Student: The target has a methionine on one of its helices, with the binder modelled against both its side chain and its backbone. It belongs to a Lactobacillus ATP-binding protein, possibly just one domain of it, and the binder is a 90-residue minibinder.

Target: MSFMEHQVLGYKSPLYGRKTGQFKIRPFDIFNTKKMLPQVNEEYLLAYYGITDGIPQYLSFIDQNKSVEENVQEMFLNQNAPLQNEPNVLLQEELRKPATYFSILSTLAHGKSKSTQISQAIGMSNGSSISAYLNNLIDLEIIERKQPIFENSPKKAIYAFKDNMFKFWFKFIAEAQDQIALERTKGILIGHYG

Starting design: MLNYSIPLFEGPPPRGQKRVATLTLEVSDSGEAKVTVKLATKSKAEQKLAKSIAKKLKAKASKAKDEADVEVAIMQMKGEWRRGIRKLQQ

This is the structural model for those sequences.
């Protein structure tokens, strides 16, 4: 059973509520998120809602007595953080060639929004290959395709993150994890000679 | 009637963490809540924590005005469980 199926099927699936004895909780709206985190101010509430997209499991990792930065450290960055590799885990369970999807999402997070731009940025010379990857990400509700109102050509479409946790992770967490890895390498060299 | 099966694990995700207990929450149409604890650990400290969480869950679920309140209570208690089990491991 995939982690993504549990999260993706939890909010609008017609099958979600029909399984007797199987427990699933749909994503919370902002009002139920406030009920979940009654001690945080509005600024922190909006930050946590933007990070978690109201997913109850992610909200349950938040300690209301800590700052947003401390919670991000504990959720994503510290050793054995529960969401440290969440996008990679979810992609590996649902898709073949997770490295390609990771590259696509990284490119999207850094401002490329059209399929030709993304394909060029990741070195994919066959345009038909990028369509299959993008469609799979759309099917998983990680990204969405936006068609300009006055434009009928599919190649004019732009892509954006639909899942806010993936958006947050690729924009901020991936870079922070790379910096931590760099600091660990420097620490090993210092420890060896110091 | 609302019926929830709430597993409590020794650690946070990813998958494969050892199950410590399972809570079964039943909320009648009249709003009465019942929580049953099925233990899967011999640790007295873990058992005590699981029973404490169950008692709090029952109290919160009994005050719920709708299903969303019950779901919020469940997730708050899972968060409290996680913080409590981490303290036992220190």
């Amino acid at each position: 059973m995939s982690f993504m199926e549990h999260q993706v099927l939890g909010y609008k699936s017609p099958l979600y509520g029909r399984k007797t004895g199987q427990f699933k909780i749909r994503p919370f709206d902002i009002f139920n998120t406030k009920k979940m985190l009654p001690q945080v101010n509005e600024e922190y509430l909006l930050a946590y809602y933007g990070i978690t997209d109201g997913i109850p499991q992610y909200l349950s990792f938040i300690d209301q007595n800590k700052s947003v930065e401390e919670n991000v450290q504990e959720m994503f960055l510290n050793q054995n953080a529960p969401l440290q590799n969440e996008p990679n885990v979810l992609l590996q369970e649902e898709l073949r060639k997770p490295a390609t999807y990771f590259s696509i999402l990284s490119t999207l997070a850094h401002g490329k929004s059209k399929s030709t731009q993304i394909s060029q940025a990741i070195g994919m010379s066959n345009g038909s290959s990028i369509s299959a990857y993008l469609n799979n990400l759309i099917d998983l509700e990680i990204i969405e395709r936006k068609q300009p109102i006055f434009e009928n050509s599919p190649k004019k479409a732009i892509y954006a993150f639909k899942d806010n946790m993936f958006k947050f992770w690729f924009k901020f967490i991936a870079e922070a994890q790379d910096q931590i890895a760099l600091e660990r390498t420097k620490g090993i060299l210092i420890g060896h000679y110091g | 009637m609302l019926n929830y099966s709430i597993p409590l694990f020794e650690g946070p995700p990813p998958r494969g963490q050892k199950r410590v207990a399972t809570l079964t929450l039943e909320v009648s149409d009249s709003g009465e809540a019942k929580v049953t604890v099925k233990l899967a650990t011999k640790s007295k400290a873990e058992q005590k924590l699981a029973k404490s969480i169950a008692k709090k869950l029952k109290a919160k679920a009994s005050k719920a005005k709708d299903e969303a309140d019950v779901e919020v209570a469940i997730m708050q208690m899972k968060g409290e469980w996680r913080r409590g089990i981490r303290k036992l491991q220190q």

Tutor: That is the target's Met36, which meets the binder's second helix. All structures and binding changes here come from computation, not the lab.

Student: Would Tyr4→Asn hurt the binder's grip on the target?

Tutor: Yes, it is predicted to weaken binding greatly. Tyr4, on the binder's first strand, rests against the target's Phe23. With asparagine, no reliable complex emerges, probably because a small polar amide cannot replace the ring's broad surface.

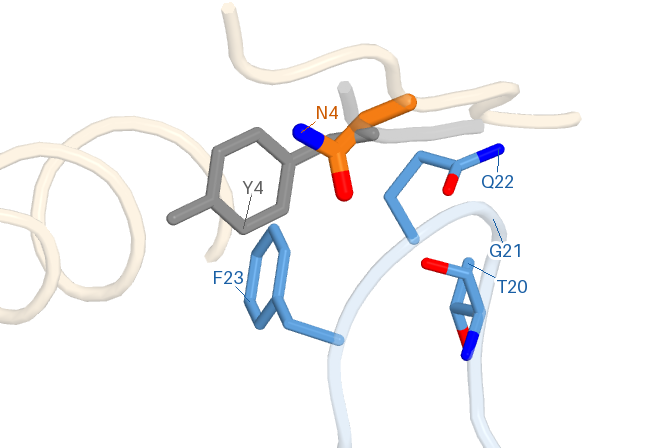
Tyr4→Asn near the target's Phe23, with the old side chain gray, the new one orange and target residues blue. These views use one predicted model apiece and draw its polar contacts as dashes; the description keeps to bonds found in a majority of the models.

Student: Is Asp69→Glu likely to hurt the interaction?

Tutor: Yes, severely, in the prediction. Asp69, on the second helix, forms a salt bridge with the target's Lys35. Glutamate keeps the charge, yet the binder's placement becomes uncertain. The extra carbon may put that charge in an awkward spot.

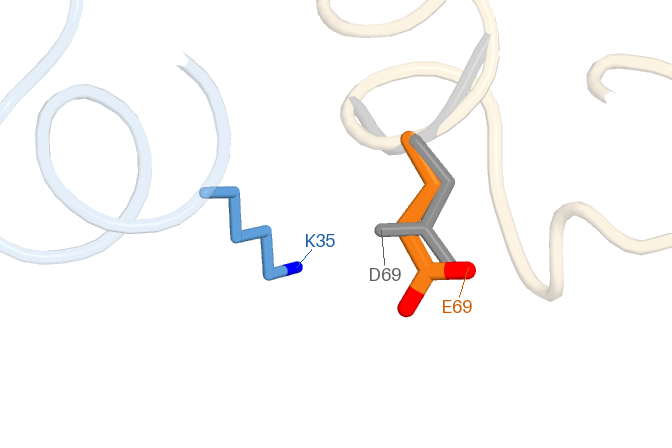
Asp69→Glu laid onto the earlier design's pose, beside the target's Lys35.

Student: Should I prioritize Gly79→Gln?

Tutor: No, predicted binding falls. Gly79, on the same helix, only grazes the target's Ser60, and glutamine leaves the binding position unresolved. There may be too little room for its side chain.

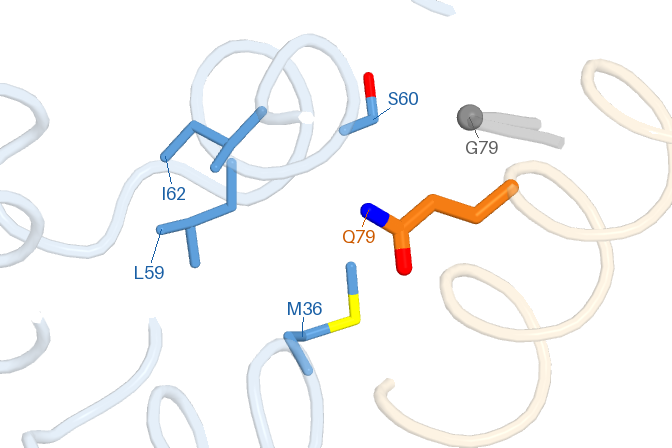
Gly79→Gln with the target's Met36, Leu59, Ser60 and Ile62.

Student: Would Pro13→Leu loosen the grip?

Tutor: Yes, the computed loss is large. Pro13 sits in a binder loop, brushing the target's Gln57 and Pro82. Leucine yields no trustworthy pose. Perhaps it gives up proline's rigidity without fitting well enough to compensate.

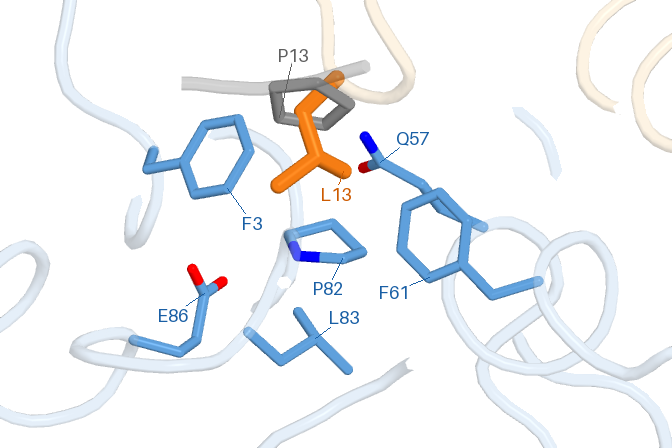
Pro13→Leu laid onto the earlier design's pose, near the target's Gln57, Phe61, Pro82 and Leu83.

Student: Is Arg15→Tyr likely to harm binding?

Tutor: No, it is expected to help, and this variant becomes the working design. The binder shifts on the target, but neither residue at this loop position makes a lasting contact, so the contacts do not explain the gain.

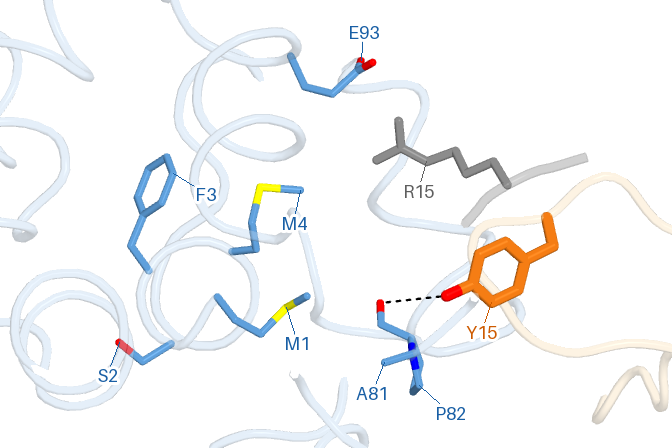
Arg15→Tyr with the target's Phe3, Pro82 and Glu93.

Student: Does Glu71→Val deserve priority?

Tutor: No, modelled binding drops far below the working design's. Glu71, on the second helix, lies against the target's Ile25 and Phe28, presumably through its carbon stem. Valine gives no dependable complex. It may be too short, and its branching next to the backbone suits helices poorly.

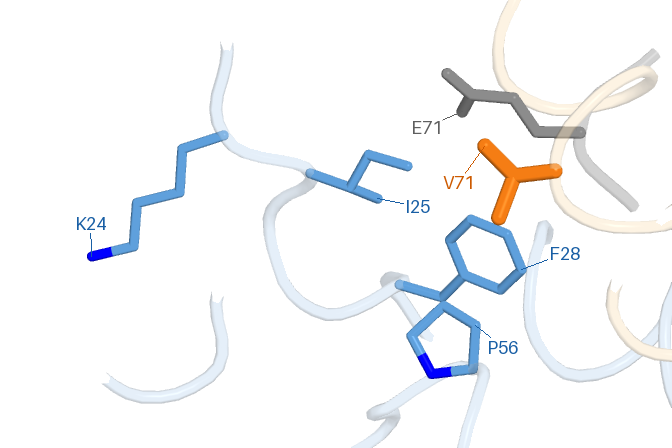
Glu71→Val near the target's Ile25 and Phe28.

Student: Would Glu71→Met weaken the hold?

Tutor: Yes, it is predicted to, though less drastically. The pose moves, and methionine keeps the contact with the target's Phe28 but loses Ile25. Matching hydrophobic neighbours with a hydrophobic side chain seems insufficient here.

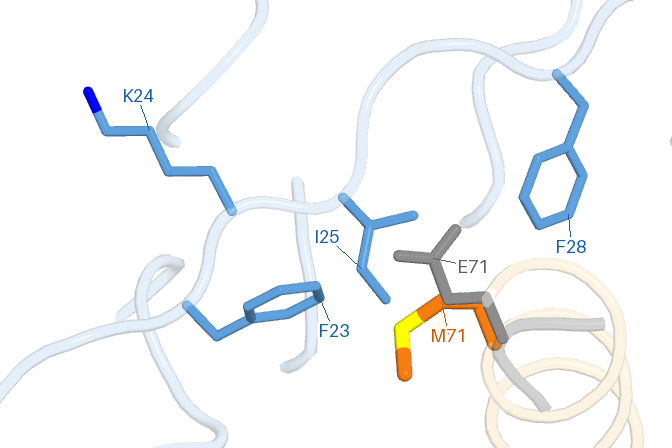
Glu71→Met with the target's Phe23, Ile25 and Phe28.

Student: Is Met75→Ile likely to hurt?

Tutor: Yes, the predicted damage is large. Met75 extends from the second helix to the target's Ile25, Met36 and Pro56. With isoleucine, the binder cannot be placed with any certainty. This nonpolar patch probably needs methionine's reach and flexibility.

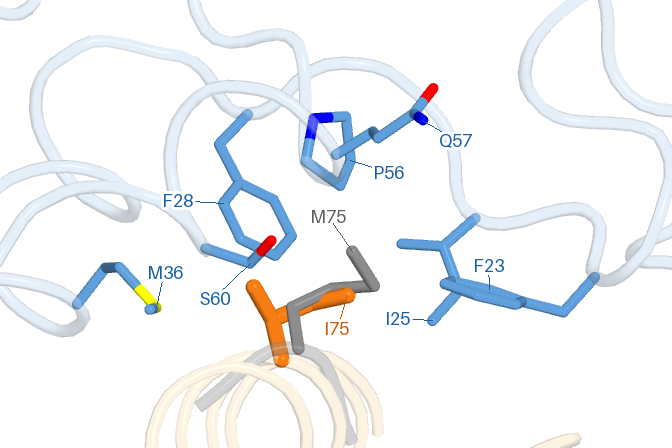
Met75→Ile among the target's Ile25, Phe28, Met36 and Pro56.

Student: Should Arg83→Ile be among the binders I make?

Tutor: No, computed binding falls sharply. Arg83, further along that helix, hydrogen-bonds to the backbone of the target's Ile62 and leans on Asp63. Isoleucine's side chain offers neither a hydrogen-bond donor nor a positive charge, which may be why no convincing pose is found.

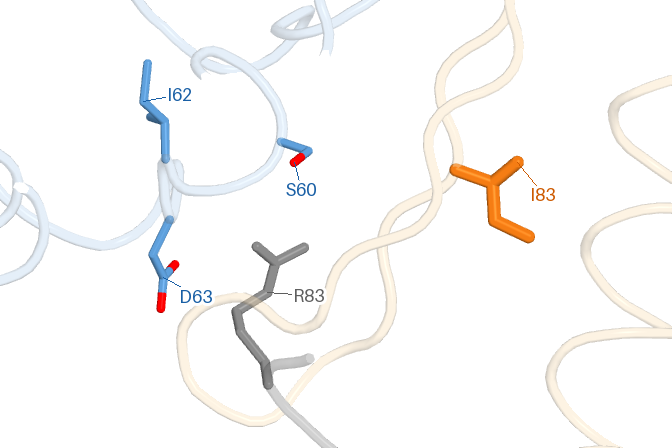
Arg83→Ile laid onto the earlier design's pose, near the target's Ile62 and Asp63.

Student: Would Val72→Ile hurt the grip?

Tutor: No, it improves predicted binding, and joins Tyr15 in the working design. Val72, on the second helix, nestles against the target's Phe28, Lys35 and Met36. Isoleucine keeps those contacts and also reaches Asn32 as the pose adjusts. Its extra carbon plausibly fills space that valine leaves open.

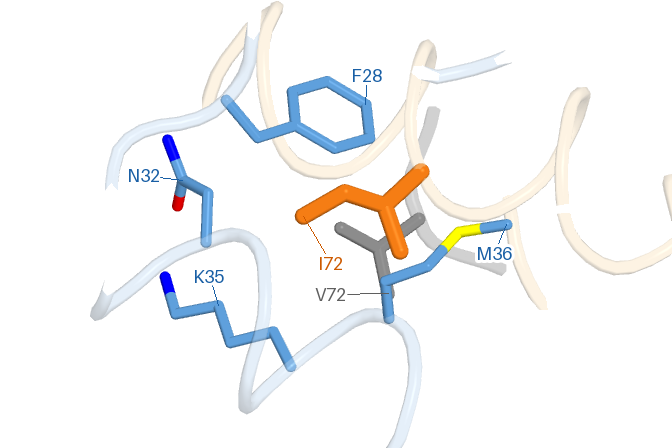
Val72→Ile among the target's Phe28, Asn32, Lys35 and Met36.

Student: Is Asn3→Ser likely to damage the interaction?

Tutor: No, predicted binding stays about the same. The pose shifts, but neither small polar residue consistently touches the target from this spot on the first strand. The working design keeps Asn3.

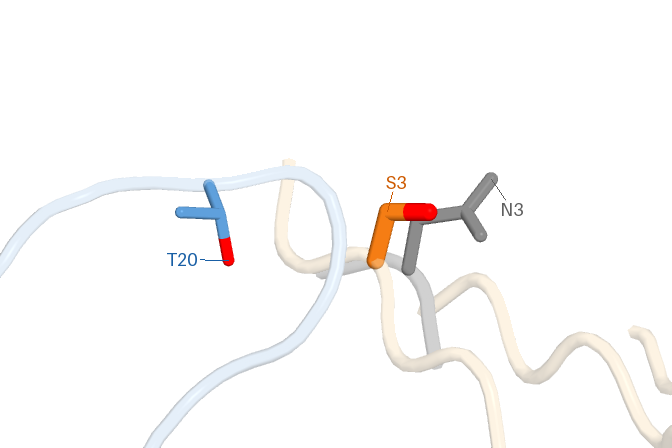
Asn3→Ser near the target's Thr20.

Student: Should I prioritize Pro13→Phe?

Tutor: Yes, modelled binding rises, and the substitution is carried forward. In the working design, Pro13 has no stable contact with the target. Phenylalanine settles against the target's Gln57, Phe61, Pro82 and Leu83, a largely nonpolar patch suited to a flat ring. The binder repositions, and its Pro14 and Tyr15 now meet the target's Val89.

The ring may anchor the loop in a way leucine cannot. However, the leucine variant lacks Tyr15 and Ile72, so the comparison is imperfect.

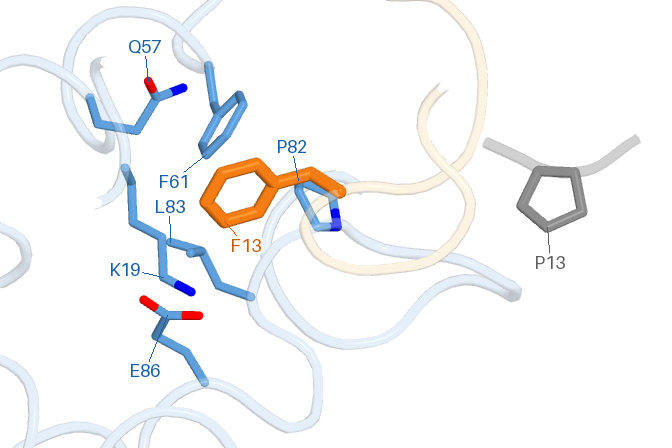
Pro13→Phe, with the old binder laid onto the new pose, near the target's Gln57, Phe61, Pro82 and Leu83.

Student: Would Arg83→Glu weaken the binder's hold?

Tutor: Yes, a loss is predicted. The pose changes, and glutamate keeps neither arginine's hydrogen bond to the target's Ile62 backbone nor its contact with Asp63. Like isoleucine, it lacks a side-chain donor, and its negative charge may also repel Asp63.

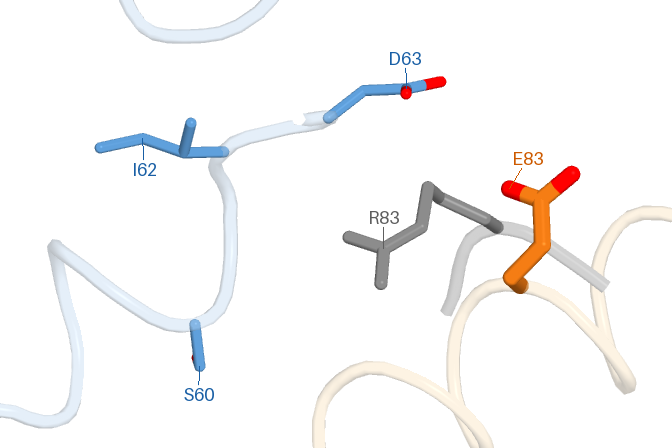
Arg83→Glu with the target's Ser60, Ile62 and Asp63.

Student: Is Phe13→Tyr likely to hurt?

Tutor: No, computed binding is roughly level. In a shifted pose, tyrosine still lies against the target's Gln57, Phe61 and Pro82, though no longer Leu83. The shared ring seems to do the work, with no evident benefit from the hydroxyl. Phe13 stays.

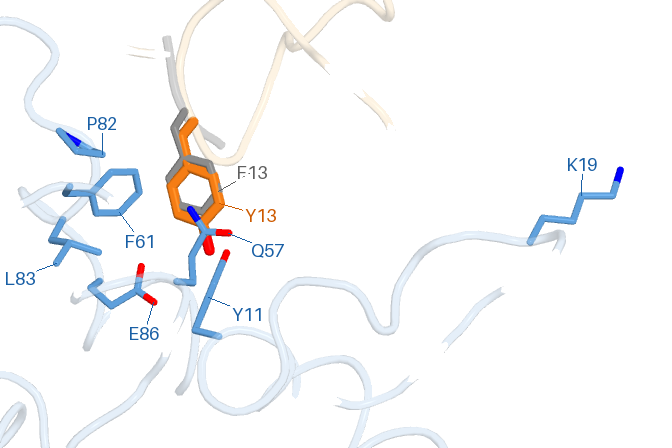
Phe13→Tyr near the target's Gln57, Phe61, Pro82 and Leu83.

Student: Is Glu71→Lys worth prioritizing?

Tutor: Not particularly; predicted binding hardly changes, and Glu71 stays. Lysine keeps the contact with the target's Ile25 and lets go of Phe28, so a negative charge appears unnecessary. Glutamate and lysine both offer an unbranched stem with a charged tip that water can solvate, unlike valine and methionine. That may be what matters, although those variants come from an earlier working design.

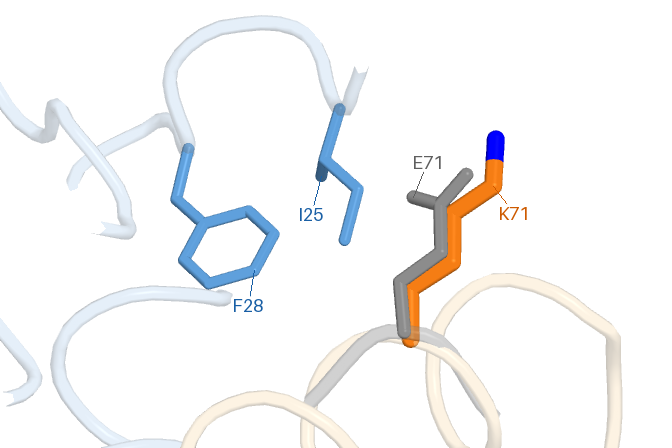
Glu71→Lys beside the target's Ile25 and Phe28.

Student: Would Phe13→Gln hurt the grip?

Tutor: Yes, modelled binding weakens. Of the ring's partners on the target, glutamine retains only a faint touch on Pro82. The binder moves, and its Pro14 and Tyr15 lose the target's Val89. This supports the inference that an aromatic ring holds the loop against the target.

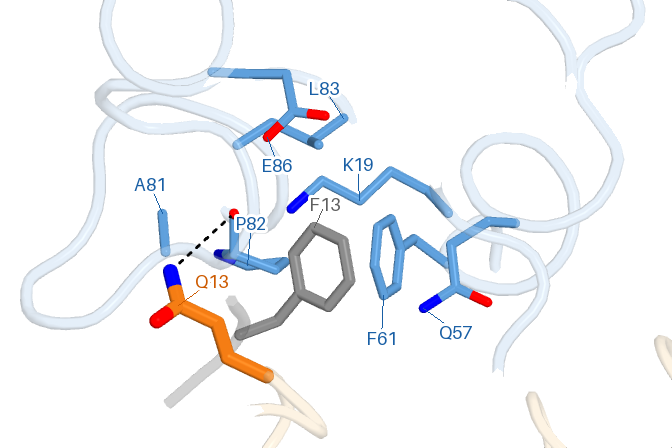
Phe13→Gln near the target's Gln57, Phe61, Pro82 and Leu83.

Student: Which design comes out best overall?

Tutor: The one with Pro13→Phe + Arg15→Tyr + Val72→Ile. It is predicted to bind far better than the starting design, and its interface is modelled with confidence.

Final design: MLNYSIPLFEGPFPYGQKRVATLTLEVSDSGEAKVTVKLATKSKAEQKLAKSIAKKLKAKASKAKDEADVEIAIMQMKGEWRRGIRKLQQ

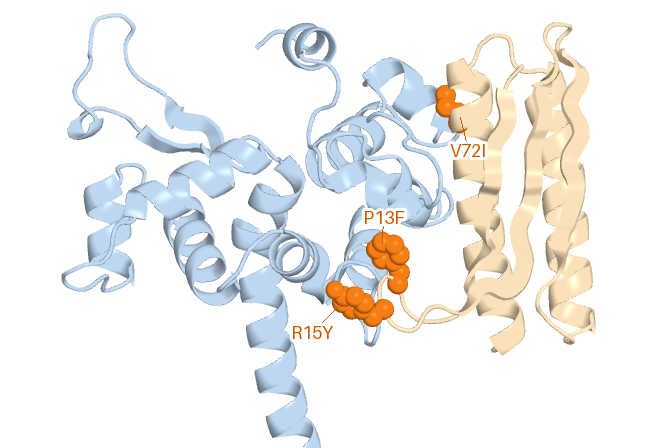
The whole final complex, with the target pale blue, the binder pale orange and the side chains that differ from the start as orange spheres.

Student: What does this target want from a binder?

Tutor: The predictions favor a closely fitted helix, with a strand and a loop adding aromatic contacts. On the helix, that means flexible Met75 against the target's Ile25, Met36 and Pro56, and Ile72 against Phe28, Asn32, Lys35 and Met36. Position 71 does best with a long, charged side chain of either sign near the target's Ile25.

The favored polar contacts are the binder's short, acidic Asp69 with the target's Lys35, and its Arg83 with the Ile62 backbone beside Asp63. The binder's Gln76 also hydrogen-bonds to the backbone of the target's Lys35 and Met36, and its Arg82 rests on Phe61 and Pro82, though no variant probes either.

Off the helix, the predictions favor Tyr4 on the target's Phe23, which the binder's Ile6 and Ile74 also touch. They favor phenylalanine or tyrosine at binder position 13, against the target's Gln57, Phe61 and Pro82, with the binder's Pro14 and Tyr15 nearby on Val89 in the final design.

In the binder, they argue against trading the rings at 4 and 13 for amides, putting leucine at 13, lengthening Asp69, or replacing Gly79 with something as large as glutamine. They also disfavor valine or methionine at 71, isoleucine at 75, and isoleucine or glutamate at 83.